The target was an HTH LytTR-type domain-containing protein from Paenibacillus.

Target sequence: MRVLREDGSGYELDDDEIVFFTTHNNVISVHTRTERYIVPTTLDQLSKAYQDLSFDKVDRSYSVRIDRIEGYHAVRKAVYFEEETTDNTKYAPVSEPNMKKVLKHLEQKKDQP

Starting minibinder: QSILENYLERSKQLTSSFKSLYKEYNSLSEEERKKNKEEYIKKFRILIGWKEFLKELFLRLLKVEEKENQ

Predicted structure:
Amino acid sequence: MRVLREDGSGYELDDDEIVFFTTHNNVISVHTRTERYIVPTTLDQLSKAYQDLSFDKVDRSYSVRIDRIEGYHAVRKAVYFEEETTDNTKYAPVSEPNMKKVLKHLEQKKDQP
Amino acid sequence: QSILENYLERSKQLTSSFKSLYKEYNSLSEEERKKNKEEYIKKFRILIGWKEFLKELFLRLLKVEEKENQ
């Protein structure tokens, strides 16, 4: 995916590193586990264009890569994408209407070998 | 709204942003242009990057639509 760094430089981001999208001030932030990049589109268009990579909208402002979710933090009401969390871990909130599908996916992942 | 109509609309908005940036730069004195040249190059590069992204995005959306129609 062709993205912008925060300094405005162009970058060719490996799609496999992407874990979620967010909306911020009419631009979309593309998140890896550690980095953030910017693209000028809507959350709906980006989620649709990348739906074959398991992106799904789980909040008004968040679209997450479902197959990269490692767990759910009940107090934060948010998913995370790392096996072990730290103070620097990124979280993506999940709205109440989307909670069931996220928890279903995590239960299915836990039951698979 | 069709994918092609949306792309045209987004491209028109981006062209307007390029024109506004160029007008802003040309309204400066020669001394202000020299002082701020790197800042304007950075802003111009951002708009170029957005144009490149929009092209990739809409090519992907067209591909998704083709699969859905098969």

None of these binders was made or assayed, so all structures and binding effects below are computed predictions.

The first mutant changed phenylalanine 53 to isoleucine in the binder's second helix, and was predicted to bind about as tightly as its parent, the starting design. Phe53 had rested on the target's Met1, Val39, Pro40 and Thr41. Isoleucine kept Pro40 but shifted toward Arg2, Val3 and Leu4, while binder Ile46 lost Leu4. One patch of packing apparently substituted for another, and the parent was retained.

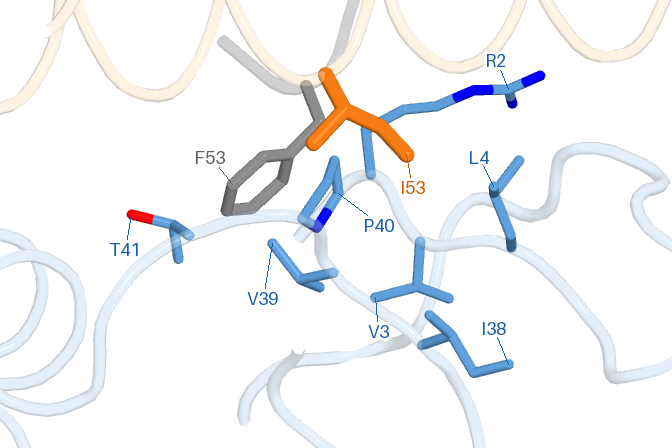
Phenylalanine 53 to isoleucine near target Arg2, Leu4 and Pro40, with the old side chain gray, the new one orange and the target's residues blue. Here and below, any dashes link polar atoms that lie close in one sampled model; a bond that most other predictions lack is treated as absent in the text.

Mutating asparagine 6 to aspartate, in the first helix, left predicted binding essentially unchanged. Both side chains hydrogen-bonded to the target's Gln45, as suits their similar shapes and shared ability to accept a hydrogen bond. Binder Ile46 again lost target Leu4, and the mutation was not kept.

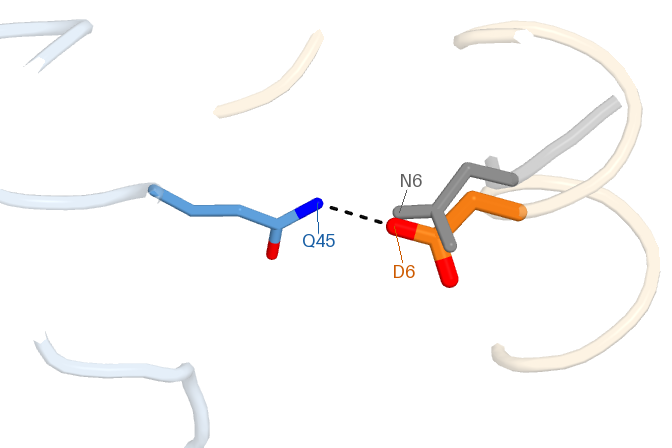
Asparagine 6 to aspartate, beside target Gln45.

Lysine 42 to leucine, in the second helix, also made little difference to predicted binding. Lysine had lain against the target's Asp7, which leucine only grazed, and binder Ile46 came away from target Leu4. The Asp7 contact seemed dispensable, and the parent stayed.

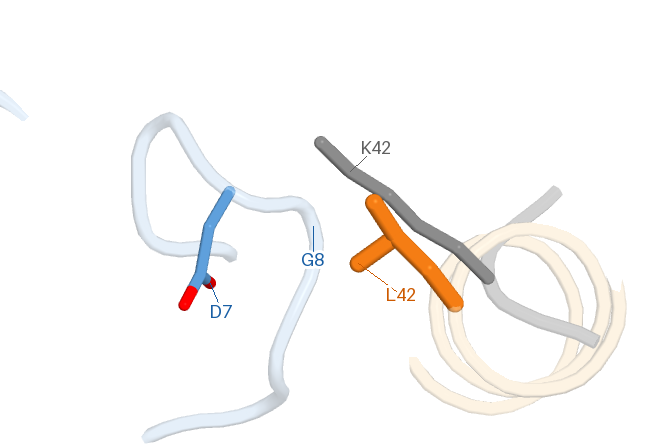
Lysine 42 to leucine, with target Asp7 and Gly8.

A mutant combining asparagine 6 to histidine with leucine 57 to valine was predicted to bind more weakly and was dropped. In the parent, both positions met the target's Gln45, Asn6 through a hydrogen bond and Leu57 through packing from the second helix. The mutant could not be placed reliably on the target, and either mutation could have been responsible.

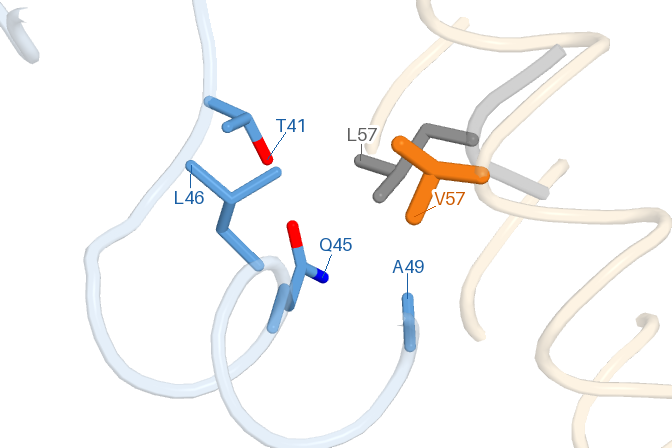
Leucine 57 to valine, with target Thr41, Gln45, Leu46 and Ala49.

Leucine 54 to aspartate was predicted to diminish binding and was discarded. This second-helix leucine only brushed the target's Pro40, yet the mutant had no dependable modelled complex. A charge may be costly beside that nonpolar ring, or aspartate may have unsettled the helix.

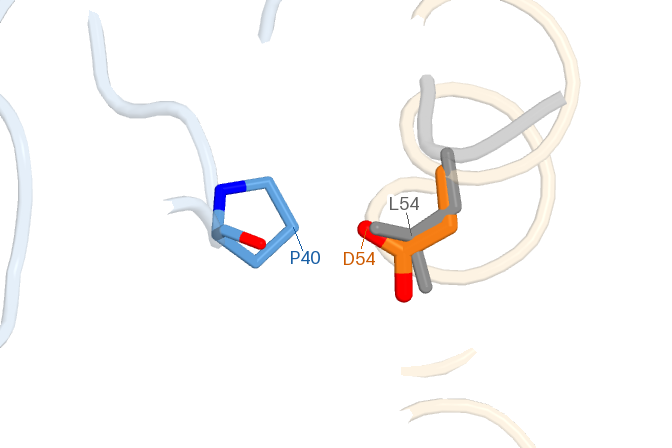
Leucine 54 to aspartate, near target Pro40.

Phenylalanine 58 to asparagine together with valine 64 to tyrosine, both in the second helix, was predicted to leave binding about where it was. Asparagine gave up a faint contact with the target's Gln45, while tyrosine kept valine's packing on target Lys48 and also reached Gln51. The effects may have been small or offsetting, and neither mutation was adopted.

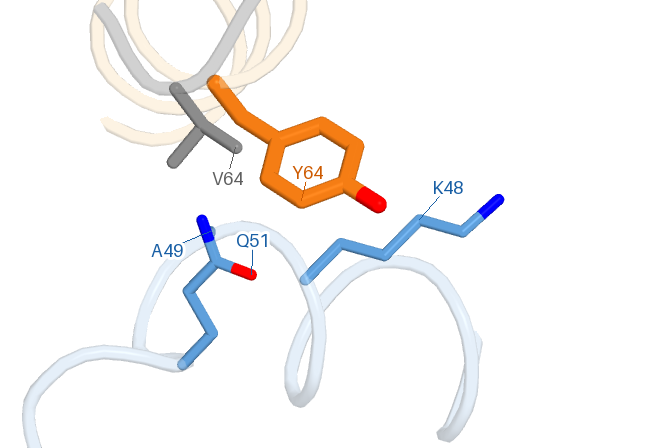
Valine 64 to tyrosine, with target Lys48, Ala49 and Gln51.

With arginine 10 to aspartate and glutamate 68 to isoleucine, the binder was predicted to bind more weakly, so the parent stood. From the first helix, Arg10 had hydrogen-bonded to the target's Pro40 backbone and Gln45, whereas Glu68, near the binder's end, only skimmed target Lys48 and Gln51. The mutant's placement was uncertain. Losing arginine's long hydrogen-bond donor seemed the likelier cause, though the pair did not isolate it.

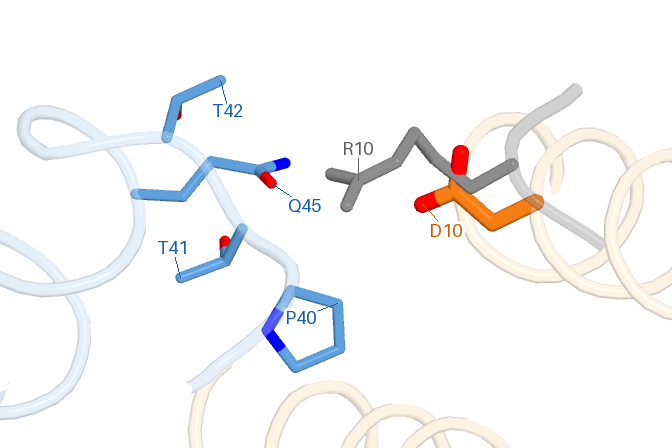
Arginine 10 to aspartate, with target Pro40, Thr41, Thr42 and Gln45.

Leucine 57 to methionine was predicted to diminish binding and was rejected. Leucine had packed against Gln45 on the target's helix, but methionine gave no trustworthy binding arrangement. Along with the earlier valine mutant, this suggested that the site needs leucine's particular shape as well as a nonpolar side chain.

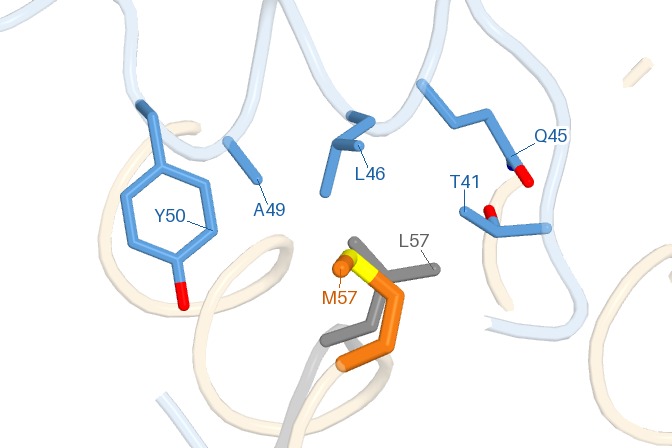
Leucine 57 to methionine, with target Gln45, Leu46, Ala49 and Tyr50.

Asparagine 6 to valine was predicted to bind more weakly and was set aside. Valine's side chain cannot form the hydrogen bond to target Gln45 that asparagine and aspartate both made, and no convincing complex emerged. A small polar group therefore appeared to matter here.

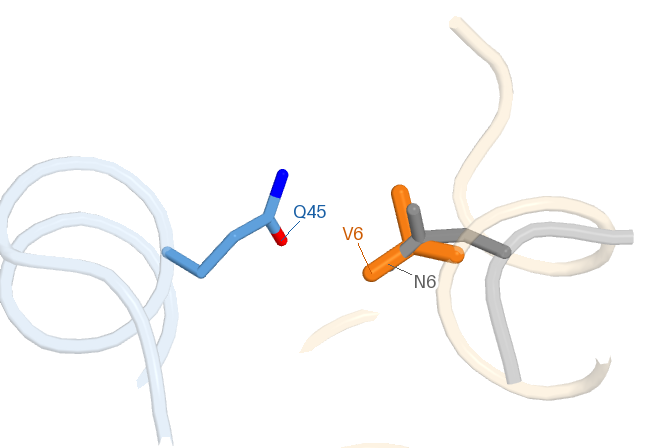
Asparagine 6 to valine, beside target Gln45.

Arginine 45 to leucine plus glutamate 52 to tyrosine, both in the second helix, was predicted to boost binding, and this mutant became the parent. The old residues had only fringe contacts with target Gly8 and Arg2, respectively, and neither replacement touched the target consistently. Binder Lys42 also lost target Asp7, and binder Glu56 lost its hydrogen bond to the target's Arg2 backbone. The contacts did not explain the gain, and neither mutation could be credited alone.

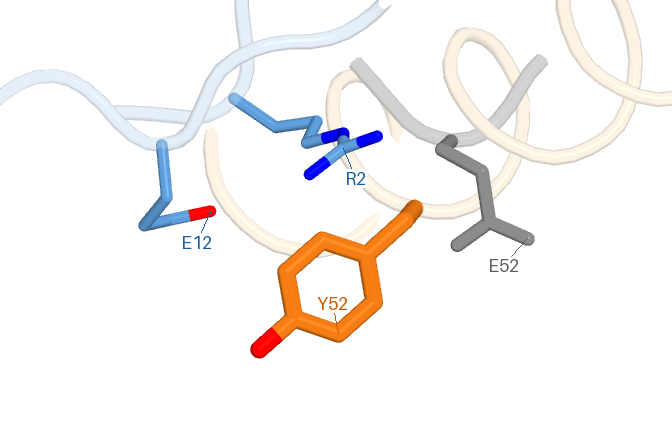
Glutamate 52 to tyrosine, with target Arg2 and Glu12.

Changing tryptophan 50 to phenylalanine and valine 64 to isoleucine was predicted to diminish binding severely, and both mutations were abandoned. From the second helix, Trp50 had covered the target's nonpolar Leu4, Ile38, Val39 and Pro40, while Val64 met target Lys48 and Gln51. No reliable complex was obtained. Since position 64 had accommodated tyrosine in an earlier pair, the smaller ring at 50 was the more plausible, though unproven, cause.

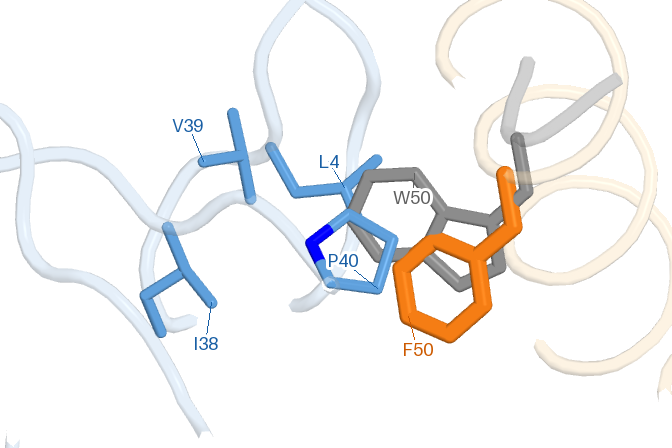
Tryptophan 50 to phenylalanine, with target Leu4, Ile38, Val39 and Pro40.

The phenylalanine 58 to tyrosine mutant was predicted to bind more tightly and took over as parent. Phenylalanine had hardly reached the target's Gln45, whereas tyrosine hydrogen-bonded to it. The added hydroxyl probably supplied the benefit, with the ring holding it at a distance that the shorter asparagine had not spanned.

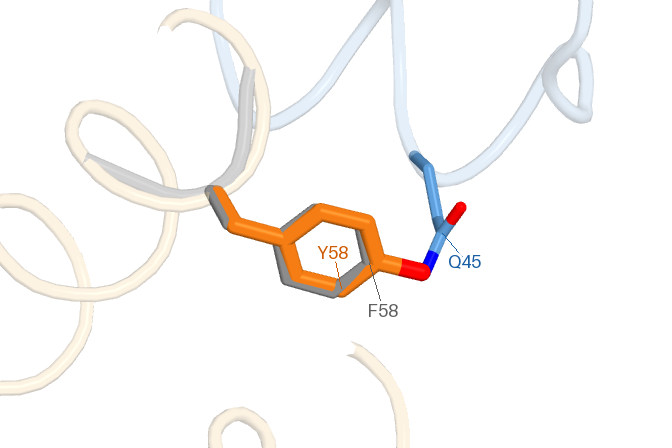
Phenylalanine 58 to tyrosine, beside target Gln45.

Predicted binding held roughly level after isoleucine 46 to threonine, in the second helix. Isoleucine had packed on the target's Gly8, while threonine packed on target Leu4 and hydrogen-bonded to the Gly8 backbone. The polar contact may simply have made up for lost nonpolar surface, and isoleucine was retained.

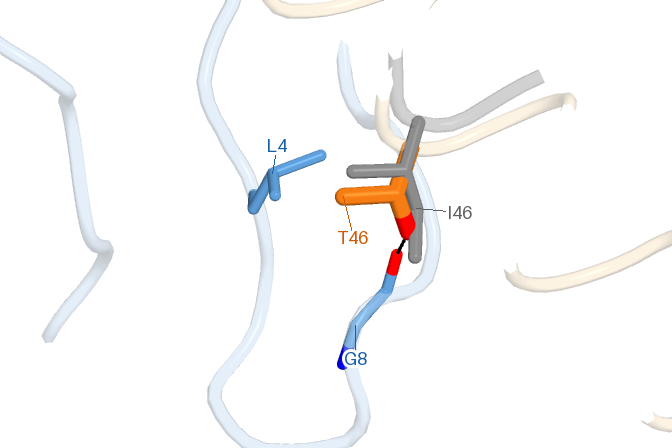
Isoleucine 46 to threonine, with target Leu4 and Gly8.

Glycine 49 to threonine was predicted to boost binding and was carried into the parent. Lacking a side chain, this second-helix glycine had made only marginal contact with target Arg2. Threonine packed along Arg2, Val3 and Leu4 of the target's first strand, presumably filling space that had been empty.

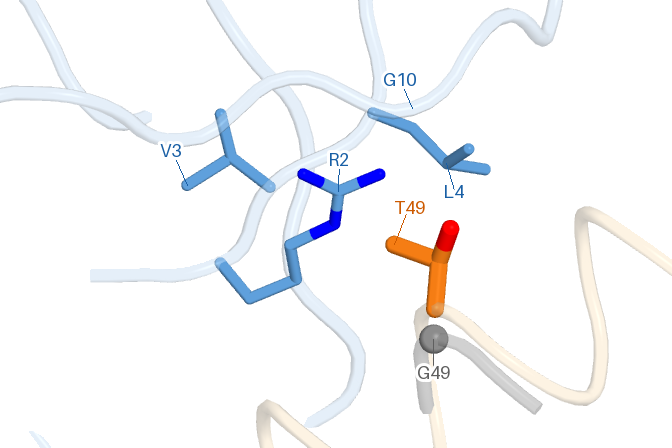
Glycine 49 to threonine, with target Arg2, Val3, Leu4 and Gly10.

Threonine 15 to aspartate had no appreciable effect on predicted binding and was not kept. Neither residue at this first-helix position maintained contact with the target, which probably explained why the extra charge was tolerated.

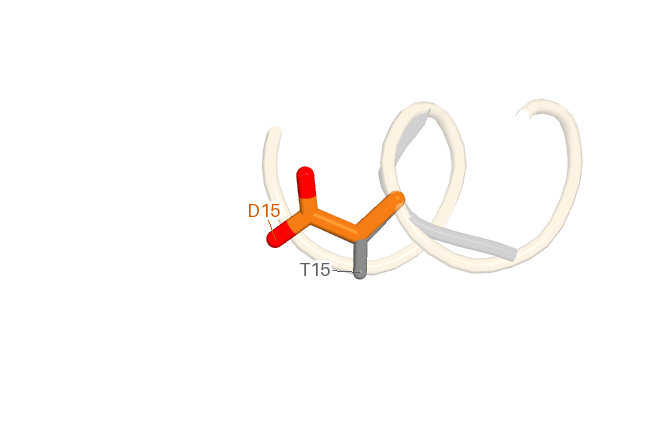
Threonine 15 to aspartate, with no target residue close enough to draw.

A mutant carrying arginine 33 to lysine and isoleucine 41 to alanine was predicted to bind much like the parent, which stayed in place. Both positions lay early in the second helix and lacked lasting target contacts before and after mutation.

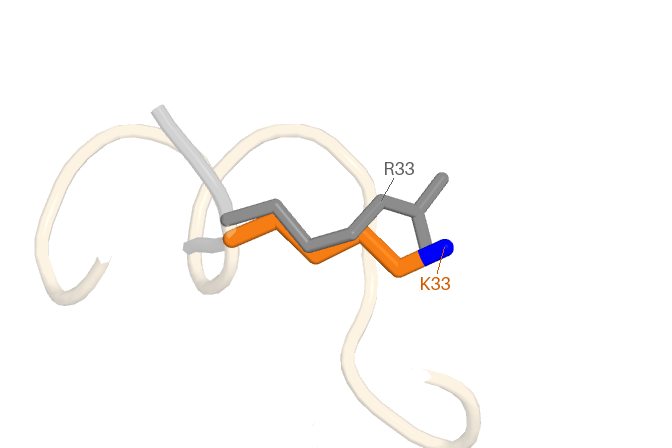
Arginine 33 to lysine, with no target residue near enough to show.

Arginine 10 to methionine was predicted to diminish binding and was not adopted. Methionine could not replace arginine's hydrogen bond to the target's Pro40 backbone and merely grazed Pro40 and Gln45. Binder Tyr58 and Leu61 also lost their contacts with target Gln45. Consistent with the aspartate mutant, arginine's donor group appeared to anchor this region.

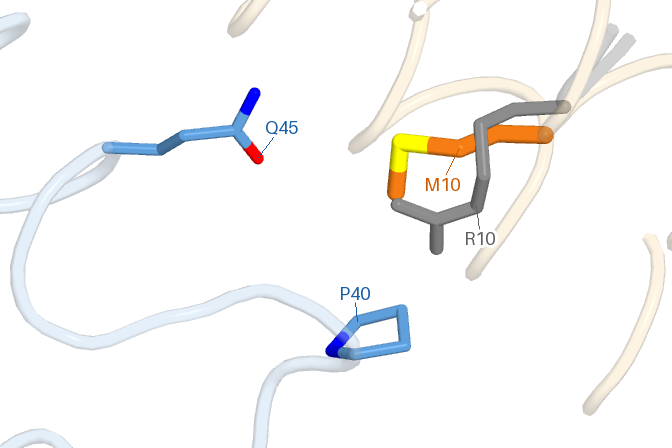
Arginine 10 to methionine, with target Pro40 and Gln45.

Isoleucine 46 to phenylalanine with leucine 54 to tryptophan was predicted to bind more weakly, and the parent was kept. Phe46 retained the target's Leu4 but lost Gly8, while Trp54 packed on target Pro40 and Thr41, where leucine had scarcely touched Pro40. Elsewhere, binder Asn6 and Arg10 lost their hydrogen bonds to target Gln45 and Pro40, and binder Thr49 lost target Val3. One or both larger rings may have pushed the binder out of position.

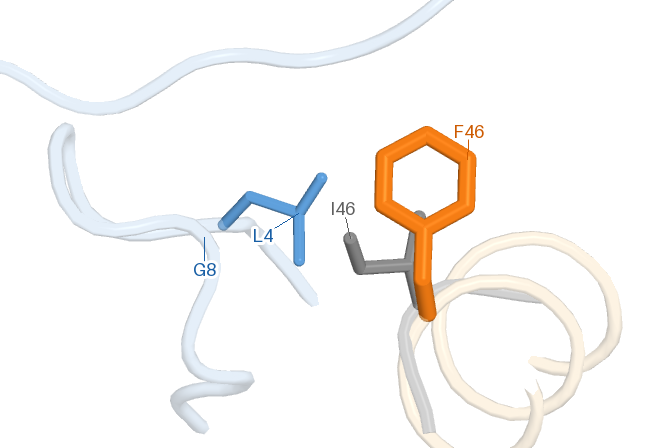
Isoleucine 46 to phenylalanine, with target Leu4 and Gly8.

The best design carried arginine 45 to leucine, glycine 49 to threonine, glutamate 52 to tyrosine and phenylalanine 58 to tyrosine. It was predicted to bind far more tightly than the starting design, with a confidently modelled interface.

Final sequence: QSILENYLERSKQLTSSFKSLYKEYNSLSEEERKKNKEEYIKKFLILITWKYFLKELYLRLLKVEEKENQ

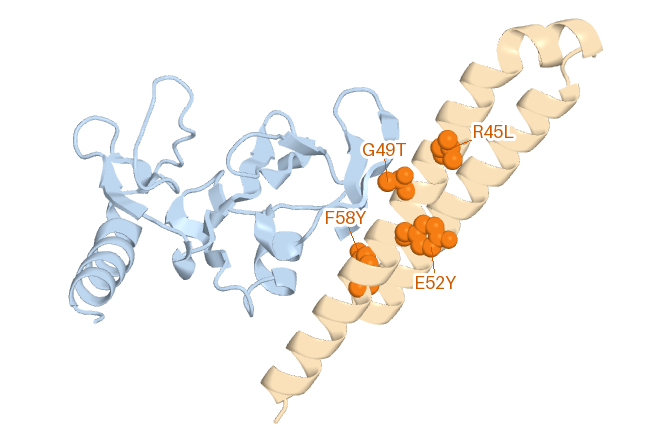
The whole final complex, with the target pale blue, the binder pale orange and side chains that differ from the start as orange spheres.

Against this target, the predictions favored close packing on the first strand and the Val39 to Thr41 loop. Binder Trp50 and Phe53 supplied broad aromatic surfaces, supported by Ile46 and a small side chain, threonine, at 49. Isoleucine at 53 and threonine at 46 were tolerated. Tyr52 lay on target Arg2 in the final model, although its benefit was never separated from that of binder Leu45.

Around target Gln45 and the Pro40 backbone, the predictions favored hydrogen bonds from the binder: asparagine or aspartate at 6, arginine at 10 and tyrosine at 58. Along the target's helix, binder Leu57, Leu61 and Val64 provided packing. In the final model, binder Arg60 formed salt bridges with target Asp15 and Asp52, and binder Glu68 with target Lys48, but neither position was mutated alone.

The predictions argued against nonpolar residues at binder positions 6 and 10, aspartate at 54 and methionine at 57. Paired mutations gave less certain warnings against shrinking Trp50, shortening Leu57 or enlarging positions 46 and 54 together.